Client: The target is a SWIM-type domain-containing protein from Sphingomonadaceae: MGAGHNEEKFKAAILLRSESKIWAEAKSEWELHLVYDDPSERACECGHQPIIQICVIRNKDNSNEAEVGNVCVHRFMKLASQRVLSVLKRVRWDLKKSLNPAALDLFARRGVISTEEKEDYLDYWRKRTNLTDEQKDQKNDINMRVIKYADEEAARLIANFAKHGLKPRL

The starting nanobody, numbered sequentially, is: QVQLQESGGGLVQPGGSLRLSCAASGTTFSKGLLGWYRQAPGKERELVASIFYSGATVYAESVEGRFTISRDNVKNTLYLQMNSLKPEDTAMYYCRDFYSGSWGQGTQVTVSS

Predicted complex (target, then binder):
Amino acid sequence: MGAGHNEEKFKAAILLRSESKIWAEAKSEWELHLVYDDPSERACECGHQPIIQICVIRNKDNSNEAEVGNVCVHRFMKLASQRVLSVLKRVRWDLKKSLNPAALDLFARRGVISTEEKEDYLDYWRKRTNLTDEQKDQKNDINMRVIKYADEEAARLIANFAKHGLKPRL
Amino acid sequence: QVQLQESGGGLVQPGGSLRLSCAASGTTFSKGLLGWYRQAPGKERELVASIFYSGATVYAESVEGRFTISRDNVKNTLYLQMNSLKPEDTAMYYCRDFYSGSWGQGTQVTVSS
Repeated sequence: MGAGHNEEKFKAAILLRSESKIWAEAKSEWELHLVYDDPSERACECGHQPIIQICVIRNKDNSNEAEVGNVCVHRFMKLASQRVLSVLKRVRWDLKKSLNPAALDLFARRGVISTEEKEDYLDYWRKRTNLTDEQKDQKNDINMRVIKYADEEAARLIANFAKHGLKPRL
Repeated sequence: QVQLQESGGGLVQPGGSLRLSCAASGTTFSKGLLGWYRQAPGKERELVASIFYSGATVYAESVEGRFTISRDNVKNTLYLQMNSLKPEDTAMYYCRDFYSGSWGQGTQVTVSS
């Protein structure tokens, strides 16, 4: 995919919401805030439709937020949205599967898990077997809290967007 | 391969109620997002209600307060309780498992006096 008209529109929309007017500086102001699947098949401002995988990004410098399609976030901002979306799907199917560092970082920043819980999890996240009973219990608890949080926030954002349309999607 | 089958549709008078069911065969629903869509003749398919595994729900504005989506994760069944039905609710209703991408074949709901 080339850097065409859609890229230019996307960058302009992000720059409008950024402190810097220089793309390289502006894109570093943003971090991944949430990922979710939106069951409504509405078109985004960029003209792409339907939008199924949504990323909420948050500007660290001014607290602005934007809802952006996963493809655009990955291509133009290089955020780890695909890694988070993928692992959440996997854990939903099987709570014995592990979250990855990208997801652990996100949900620690969101306050869903503590920094200590994130560090504990990082000690075992690569293991397929041989977890202690304590590690298994901790993983199950963390995974359930993360999924519950992700689902509840997604429902809230979908409902708010449908009702008000106050935050256009990019 | 997941096969989804809707049931519970029919003809009902305005103000009436129906309860739709969606059963999966071959495998279970995903532990992700499930939903009900509808399509009236000559119109695009639209989302009516959706439900996350955790129980969080989203409703289209046109049905909020009248329809209730639920899932029974033990019975592997999705439901749509439709109350206070109106002629504009007439449509083919479909269930969907978003993560598997599966659709049902649909069940007709007709609301007429």

All structures and changes in binding here are predicted, not measured.

The first candidate has tyrosine in place of the binder's Phe52 in CDR2 and valine in place of Phe98 in CDR3. Phe52 rests against the target's Asp151, Ala154 and Ala155, and Phe98 against its Pro39. Is this deleterious to binding?

Consultant: No, it is predicted to be advantageous, and this becomes the parent sequence. Tyr52 trades the Ala155 contact for a hydrogen bond to the target's Asp37 backbone, while Val98 only grazes Pro39 and Ile52. Either replacement could be responsible.

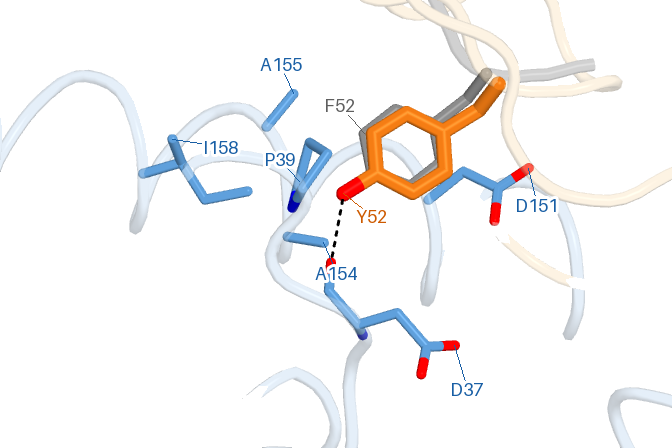
Tyrosine in place of Phe52 near target Asp37 and Asp151, with the old side chain gray, the new one orange and target residues blue. Throughout, dashed lines are the polar contacts of just the one model drawn; only those that persist from model to model count as bonds in the text.

Client: Compare serine in place of Tyr52, which touches target Asp37, Asp151 and Ala154, with the parent sequence. Which binds more tightly?

Consultant: The parent sequence, by a wide predicted margin. The candidate has no reliable docked arrangement. Serine keeps a hydroxyl but probably cannot fill the ring's space against the target helix.

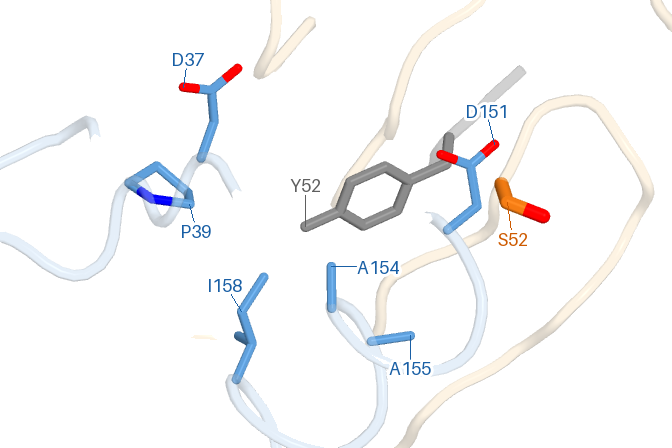
Serine in place of Tyr52, with target Asp37, Asp151 and Ala154.

Client: Take phenylalanine in place of Leu33 and isoleucine in place of Arg96. Leu33, in CDR1, touches target Asp37 and Pro39, and Arg96, in CDR3, forms a salt bridge with Glu41. Is that a better or a worse binder?

Consultant: A much worse one, as modelled, with no dependable placement on the target. Isoleucine cannot pair with a carboxylate, and phenylalanine may crowd the Pro39 loop, but the effects cannot be separated.

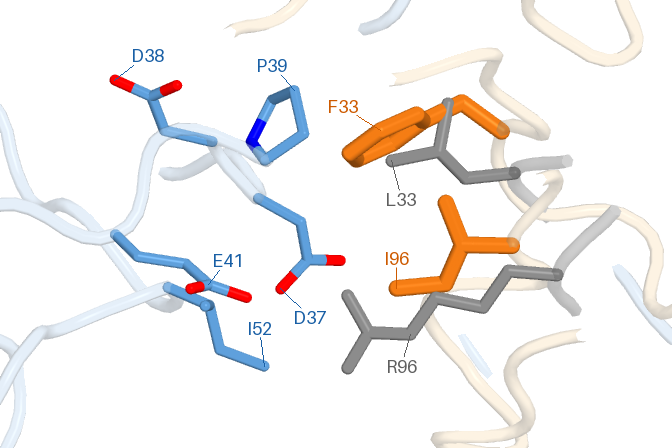
Phenylalanine and isoleucine in place of Leu33 and Arg96, with target Asp37, Pro39 and Glu41.

Client: Predict the consequence of aspartate in place of Lys31 and tyrosine in place of Ser54. Lys31, in CDR1, touches target Arg92 and Trp93 and bonds to the latter's backbone. Ser54, in CDR2, hydrogen-bonds to Asp151 through both side chain and backbone.

Consultant: Probably weaker engagement. Asp31 keeps only a contact with Trp93, and Tyr54 leans on Ile147 instead of Asp151. The lost hydrogen bonds are a plausible cause.

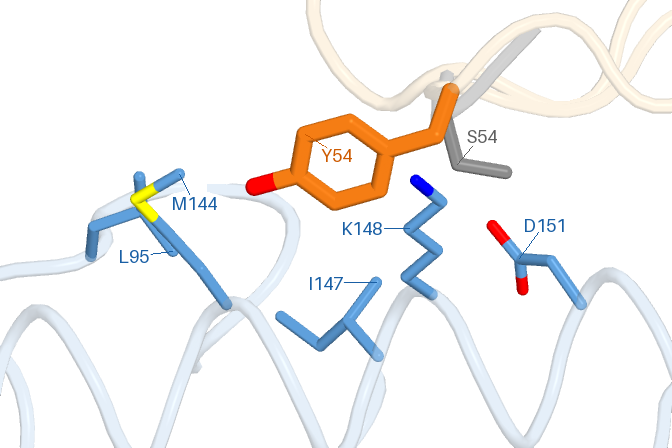
Tyrosine in place of Ser54, with target Ile147 and Asp151.

Client: Hypothetically, would tryptophan in place of Tyr53, a CDR2 residue that only brushes target Asp151, make binding worse or better?

Consultant: Better, by prediction, and it joins the parent sequence. Trp53 lies against the target's Arg92, Leu95, Met144 and Ile147 and hydrogen-bonds to the Arg92 backbone. Its larger ring system seems to cover a mostly hydrophobic patch that tyrosine leaves unused.

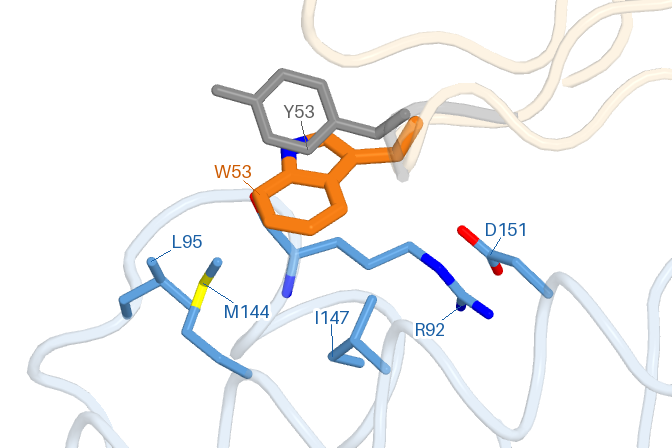
Tryptophan in place of Tyr53, with target Arg92, Leu95, Met144 and Ile147.

Client: Lys31 now touches target Trp93 and bonds to its backbone. How would arginine in its place change the interaction?

Consultant: It is expected to weaken it. Arg31 makes only glancing contact with Arg92 and Trp93. The charge is unchanged, so the broader guanidinium group may simply fit less well.

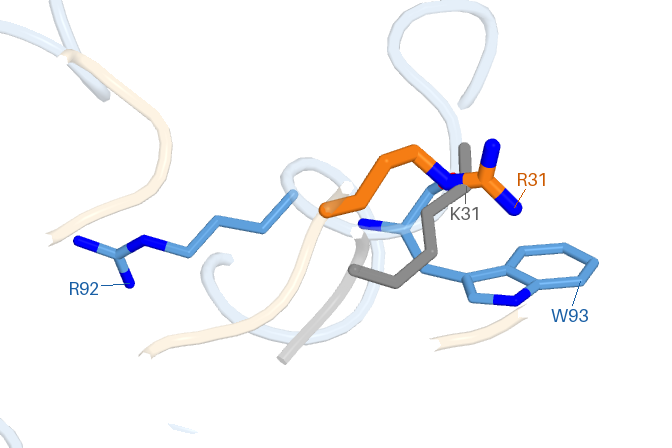
Arginine in place of Lys31, with target Arg92 and Trp93.

Client: Leu33 touches target Asp37 and Pro39, while Ser54 touches Lys148 and bonds to Asp151. Is methionine in place of Leu33, with glycine in place of Ser54, deleterious?

Consultant: Yes, severely so in the prediction. Met33 keeps both partners, but Gly54 loses the hydrogen bonds and scarcely reaches Asp151. That points toward the missing serine, though methionine may share the blame.

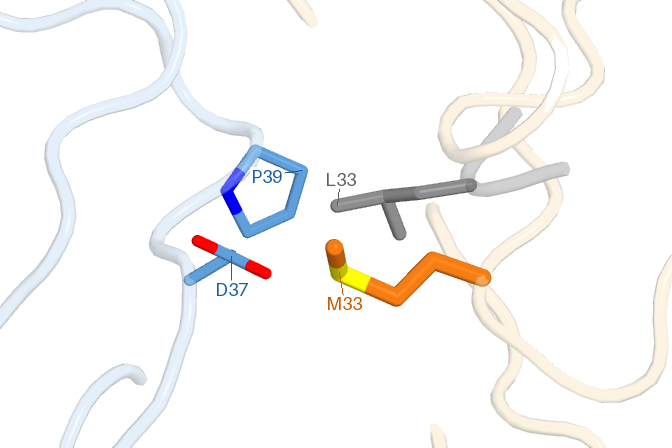
Methionine in place of Leu33, with target Asp37 and Pro39.

Client: Which binds more tightly, the parent sequence or a candidate with tyrosine in place of Arg96, the partner of target Glu41?

Consultant: The parent sequence is predicted to, by far. Tyr96 hydrogen-bonds to target Gln49 and touches Pro50, but the binder shifts and Lys31 loses Trp93. The new contacts apparently cannot make up for the salt bridge and the original seating.

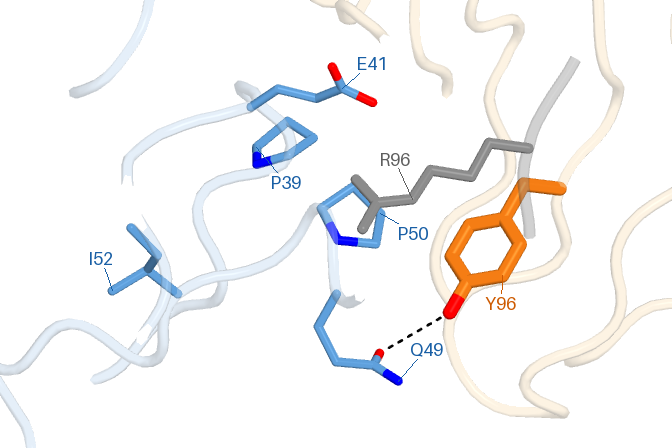
Tyrosine in place of Arg96, with target Glu41, Gln49 and Pro50.

Client: Tyr52 touches target Asp37, Asp151 and Ala154, and Ala56, also in CDR2, touches Asp151 and Glu152. Do valine in place of Tyr52 and glycine in place of Ala56 make a better or a worse binder?

Consultant: A far worse predicted binder, with no convincing complex. Both replacements remove material facing the target helix. As with serine, losing the ring at 52 may be enough.

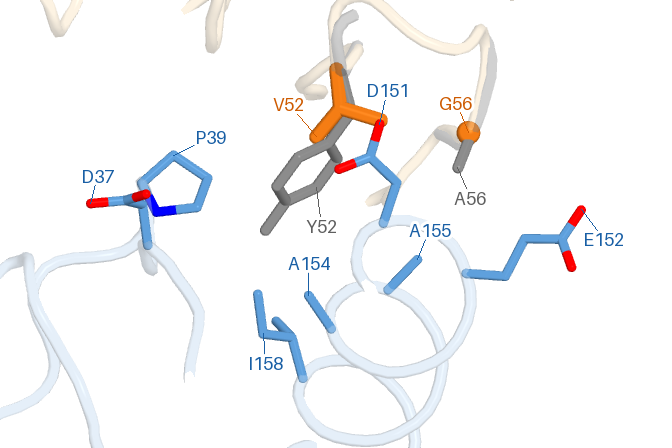
Valine and glycine in place of Tyr52 and Ala56, overlaid on the parent's pose, with target Asp37, Asp151, Glu152 and Ala154.

Client: Predict the consequence of tyrosine in place of Leu33, which lies against target Asp37 and Pro39.

Consultant: Probably much weaker engagement. Tyr33 touches the same residues, while the binder's Lys31 loses its bond to Trp93 and Val98 loses target Ile52. The contacts hardly explain so large a drop, though the ring may wedge its neighbors away.

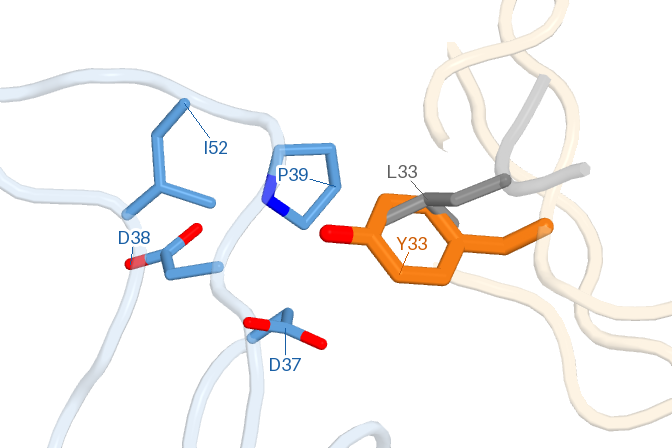
Tyrosine in place of Leu33, with target Asp37 and Pro39.

Client: Would glutamate in place of both Tyr52 and Arg96 be worse or better? The first touches target Asp37, Asp151 and Ala154, and the second pairs with Glu41.

Consultant: Much worse, by prediction, and no credible binding arrangement emerges. Each replacement brings negative charge toward an acidic part of the target, so repulsion probably compounds the loss of the ring and the salt bridge.

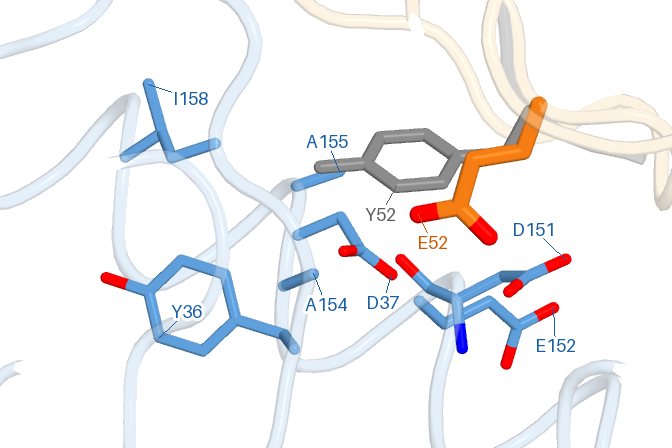
Glutamate in place of Tyr52, overlaid on the parent's pose, with target Asp37, Asp151 and Glu152.

Client: Trp53 covers target Arg92, Leu95, Met144 and Ile147, and Val98 touches Ile52. How would phenylalanine in place of both change the interaction?

Consultant: It is predicted to weaken it. The binder shifts, Phe53 keeps only Met144, and Phe98 meets target Pro39 and Ile51. Either the smaller ring at 53 or the extra bulk at 98 could unsettle the fit.

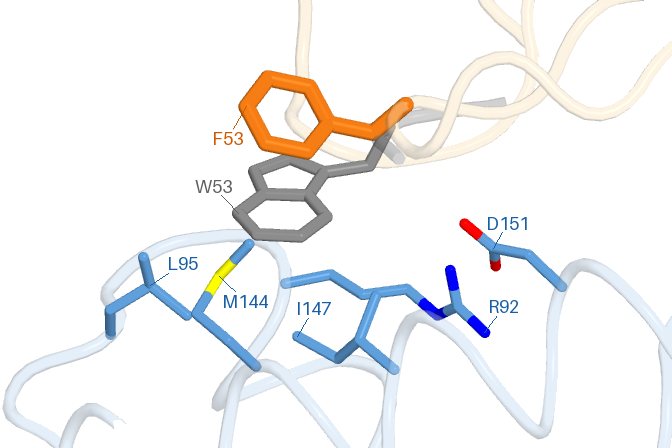
Phenylalanine in place of Trp53, with target Arg92, Leu95, Met144 and Ile147.

Client: Is glutamine in place of Lys31, with isoleucine in place of Val58, deleterious? Lys31 bonds to target Trp93, and Val58, in CDR2, touches Ala155 and Ile158.

Consultant: No, it is modelled as neutral, so the parent sequence stays. Gln31 touches Trp93 without the hydrogen bond, and Ile58 adds Pro39 to valine's contacts. Both may be tolerated, or a gain may offset a loss.

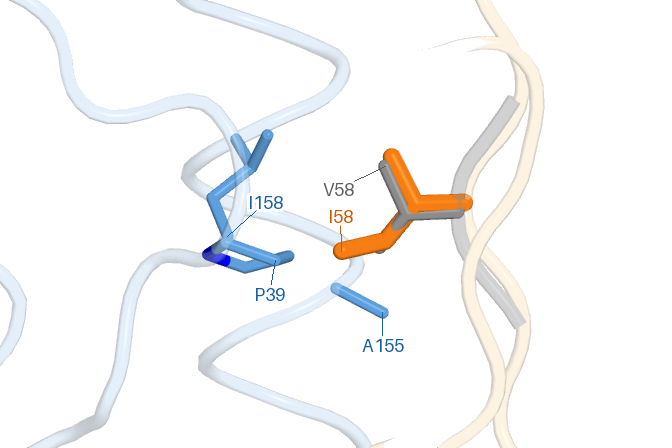
Isoleucine in place of Val58, with target Pro39, Ala155 and Ile158.

Client: Ser50, in CDR2, touches target Pro39, and Trp53 covers the patch from Arg92 to Ile147. Compare threonine in place of Ser50, plus phenylalanine in place of Trp53, with the parent sequence.

Consultant: They look equivalent in predicted binding, and neither replacement is kept. Thr50 retains Pro39, and Phe53 touches Arg92 and Ile147 without a hydrogen bond. Phenylalanine can apparently serve here, which casts suspicion on Phe98 in the earlier pair, unless threonine is compensating.

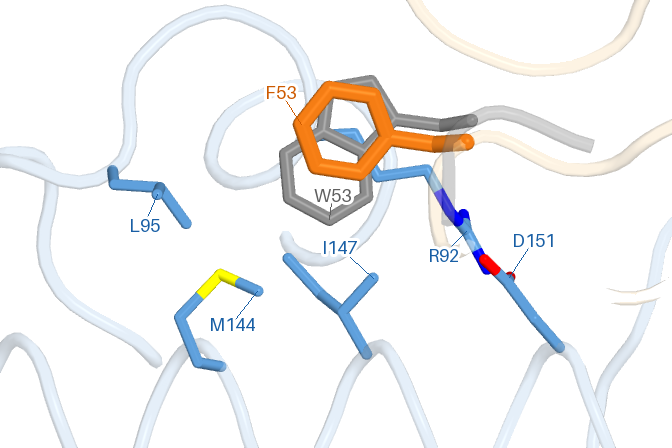
Phenylalanine in place of Trp53, with target Arg92 and Ile147.

Client: Do leucine in place of Phe29 and phenylalanine in place of Tyr52 give a better or a worse binder? Phe29, in CDR1, has no steady target contact, and Tyr52 touches Asp151 and Ala154 and bonds to Asp37.

Consultant: A better predicted binder, and both enter the parent sequence. Phe52 gives up the hydrogen bond and regains Ala155, so the hydroxyl seems dispensable. Leu29 also makes no steady contact, and might act through loop shape. The contacts do not settle which one helps.

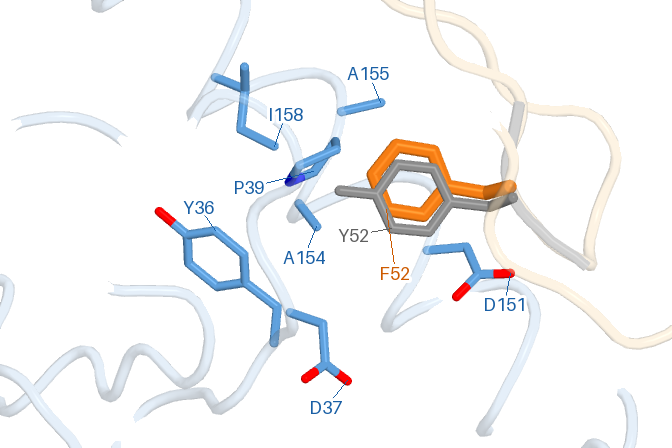
Phenylalanine in place of Tyr52, with target Asp37, Asp151, Ala154 and Ala155.

Client: Predict the consequence of tyrosine in place of Phe52 and phenylalanine in place of Tyr99. Phe52 touches target Asp151, Ala154 and Ala155. Tyr99, in CDR3, touches Asp37, Lys89 and Arg92 and hydrogen-bonds to the last.

Consultant: Probably no change in engagement, so the parent sequence stands. Tyr52 recovers its bond to Asp37, while Phe99 loses the bond to Arg92 but keeps all three contacts. The rings seem to matter more than the hydroxyls, although the effects could cancel.

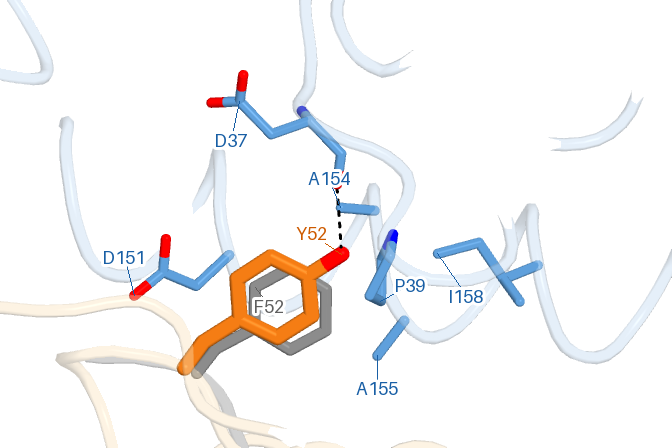
Tyrosine in place of Phe52, with target Asp37, Asp151, Ala154 and Ala155.

Client: Would glutamine in place of Ser50, which touches target Pro39, be worse or better?

Consultant: Far worse, as computed, with no trustworthy docking. Since threonine appears tolerated, the space beside Pro39 probably admits only a short side chain.

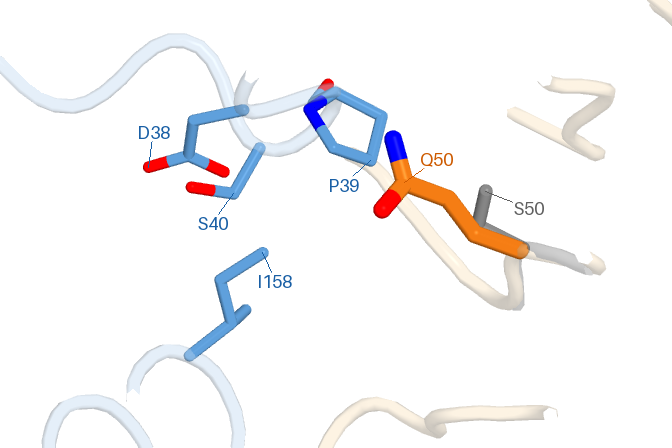
Glutamine in place of Ser50, overlaid on the parent's pose, with target Pro39 and Ser40.

Client: Which design is best overall, and what does this target want?

Consultant: The best has Leu29, Trp53 and Val98, with Phe52 restored. It is predicted to bind far better than the start, through a confidently modelled interface: QVQLQESGGGLVQPGGSLRLSCAASGTTLSKGLLGWYRQAPGKERELVASIFWSGATVYAESVEGRFTISRDNVKNTLYLQMNSLKPEDTAMYYCRDVYSGSWGQGTQVTVSS

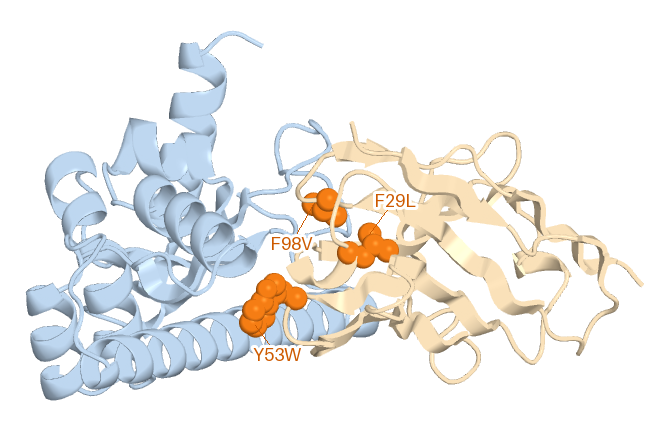
The final complex, with the target pale blue, the binder pale orange and side chains that differ from the start as orange spheres.

Consultant: Against the target helix around Asp151, the predictions favor phenylalanine or tyrosine at binder position 52, serine at 54 for hydrogen bonding, and valine or isoleucine at 58. At 53 they favor tryptophan, spanning target Arg92, Leu95, Met144 and Ile147, with phenylalanine a possible substitute.

Around the target's Pro39 loop, they favor leucine at 33, a short side chain at 50, probably valine at 98, and arginine at 96 to pair with Glu41. The framework's Tyr37 and Leu47 also hold this loop, though neither is varied. Lysine or perhaps glutamine at 31 suits target Trp93, and an aromatic at 99 suits Lys89 and Arg92.

They disfavor small or acidic residues at 52, rings at 33, glutamine at 50, arginine at 31, and giving up Arg96 or Ser54, though several of these warnings rest on paired replacements.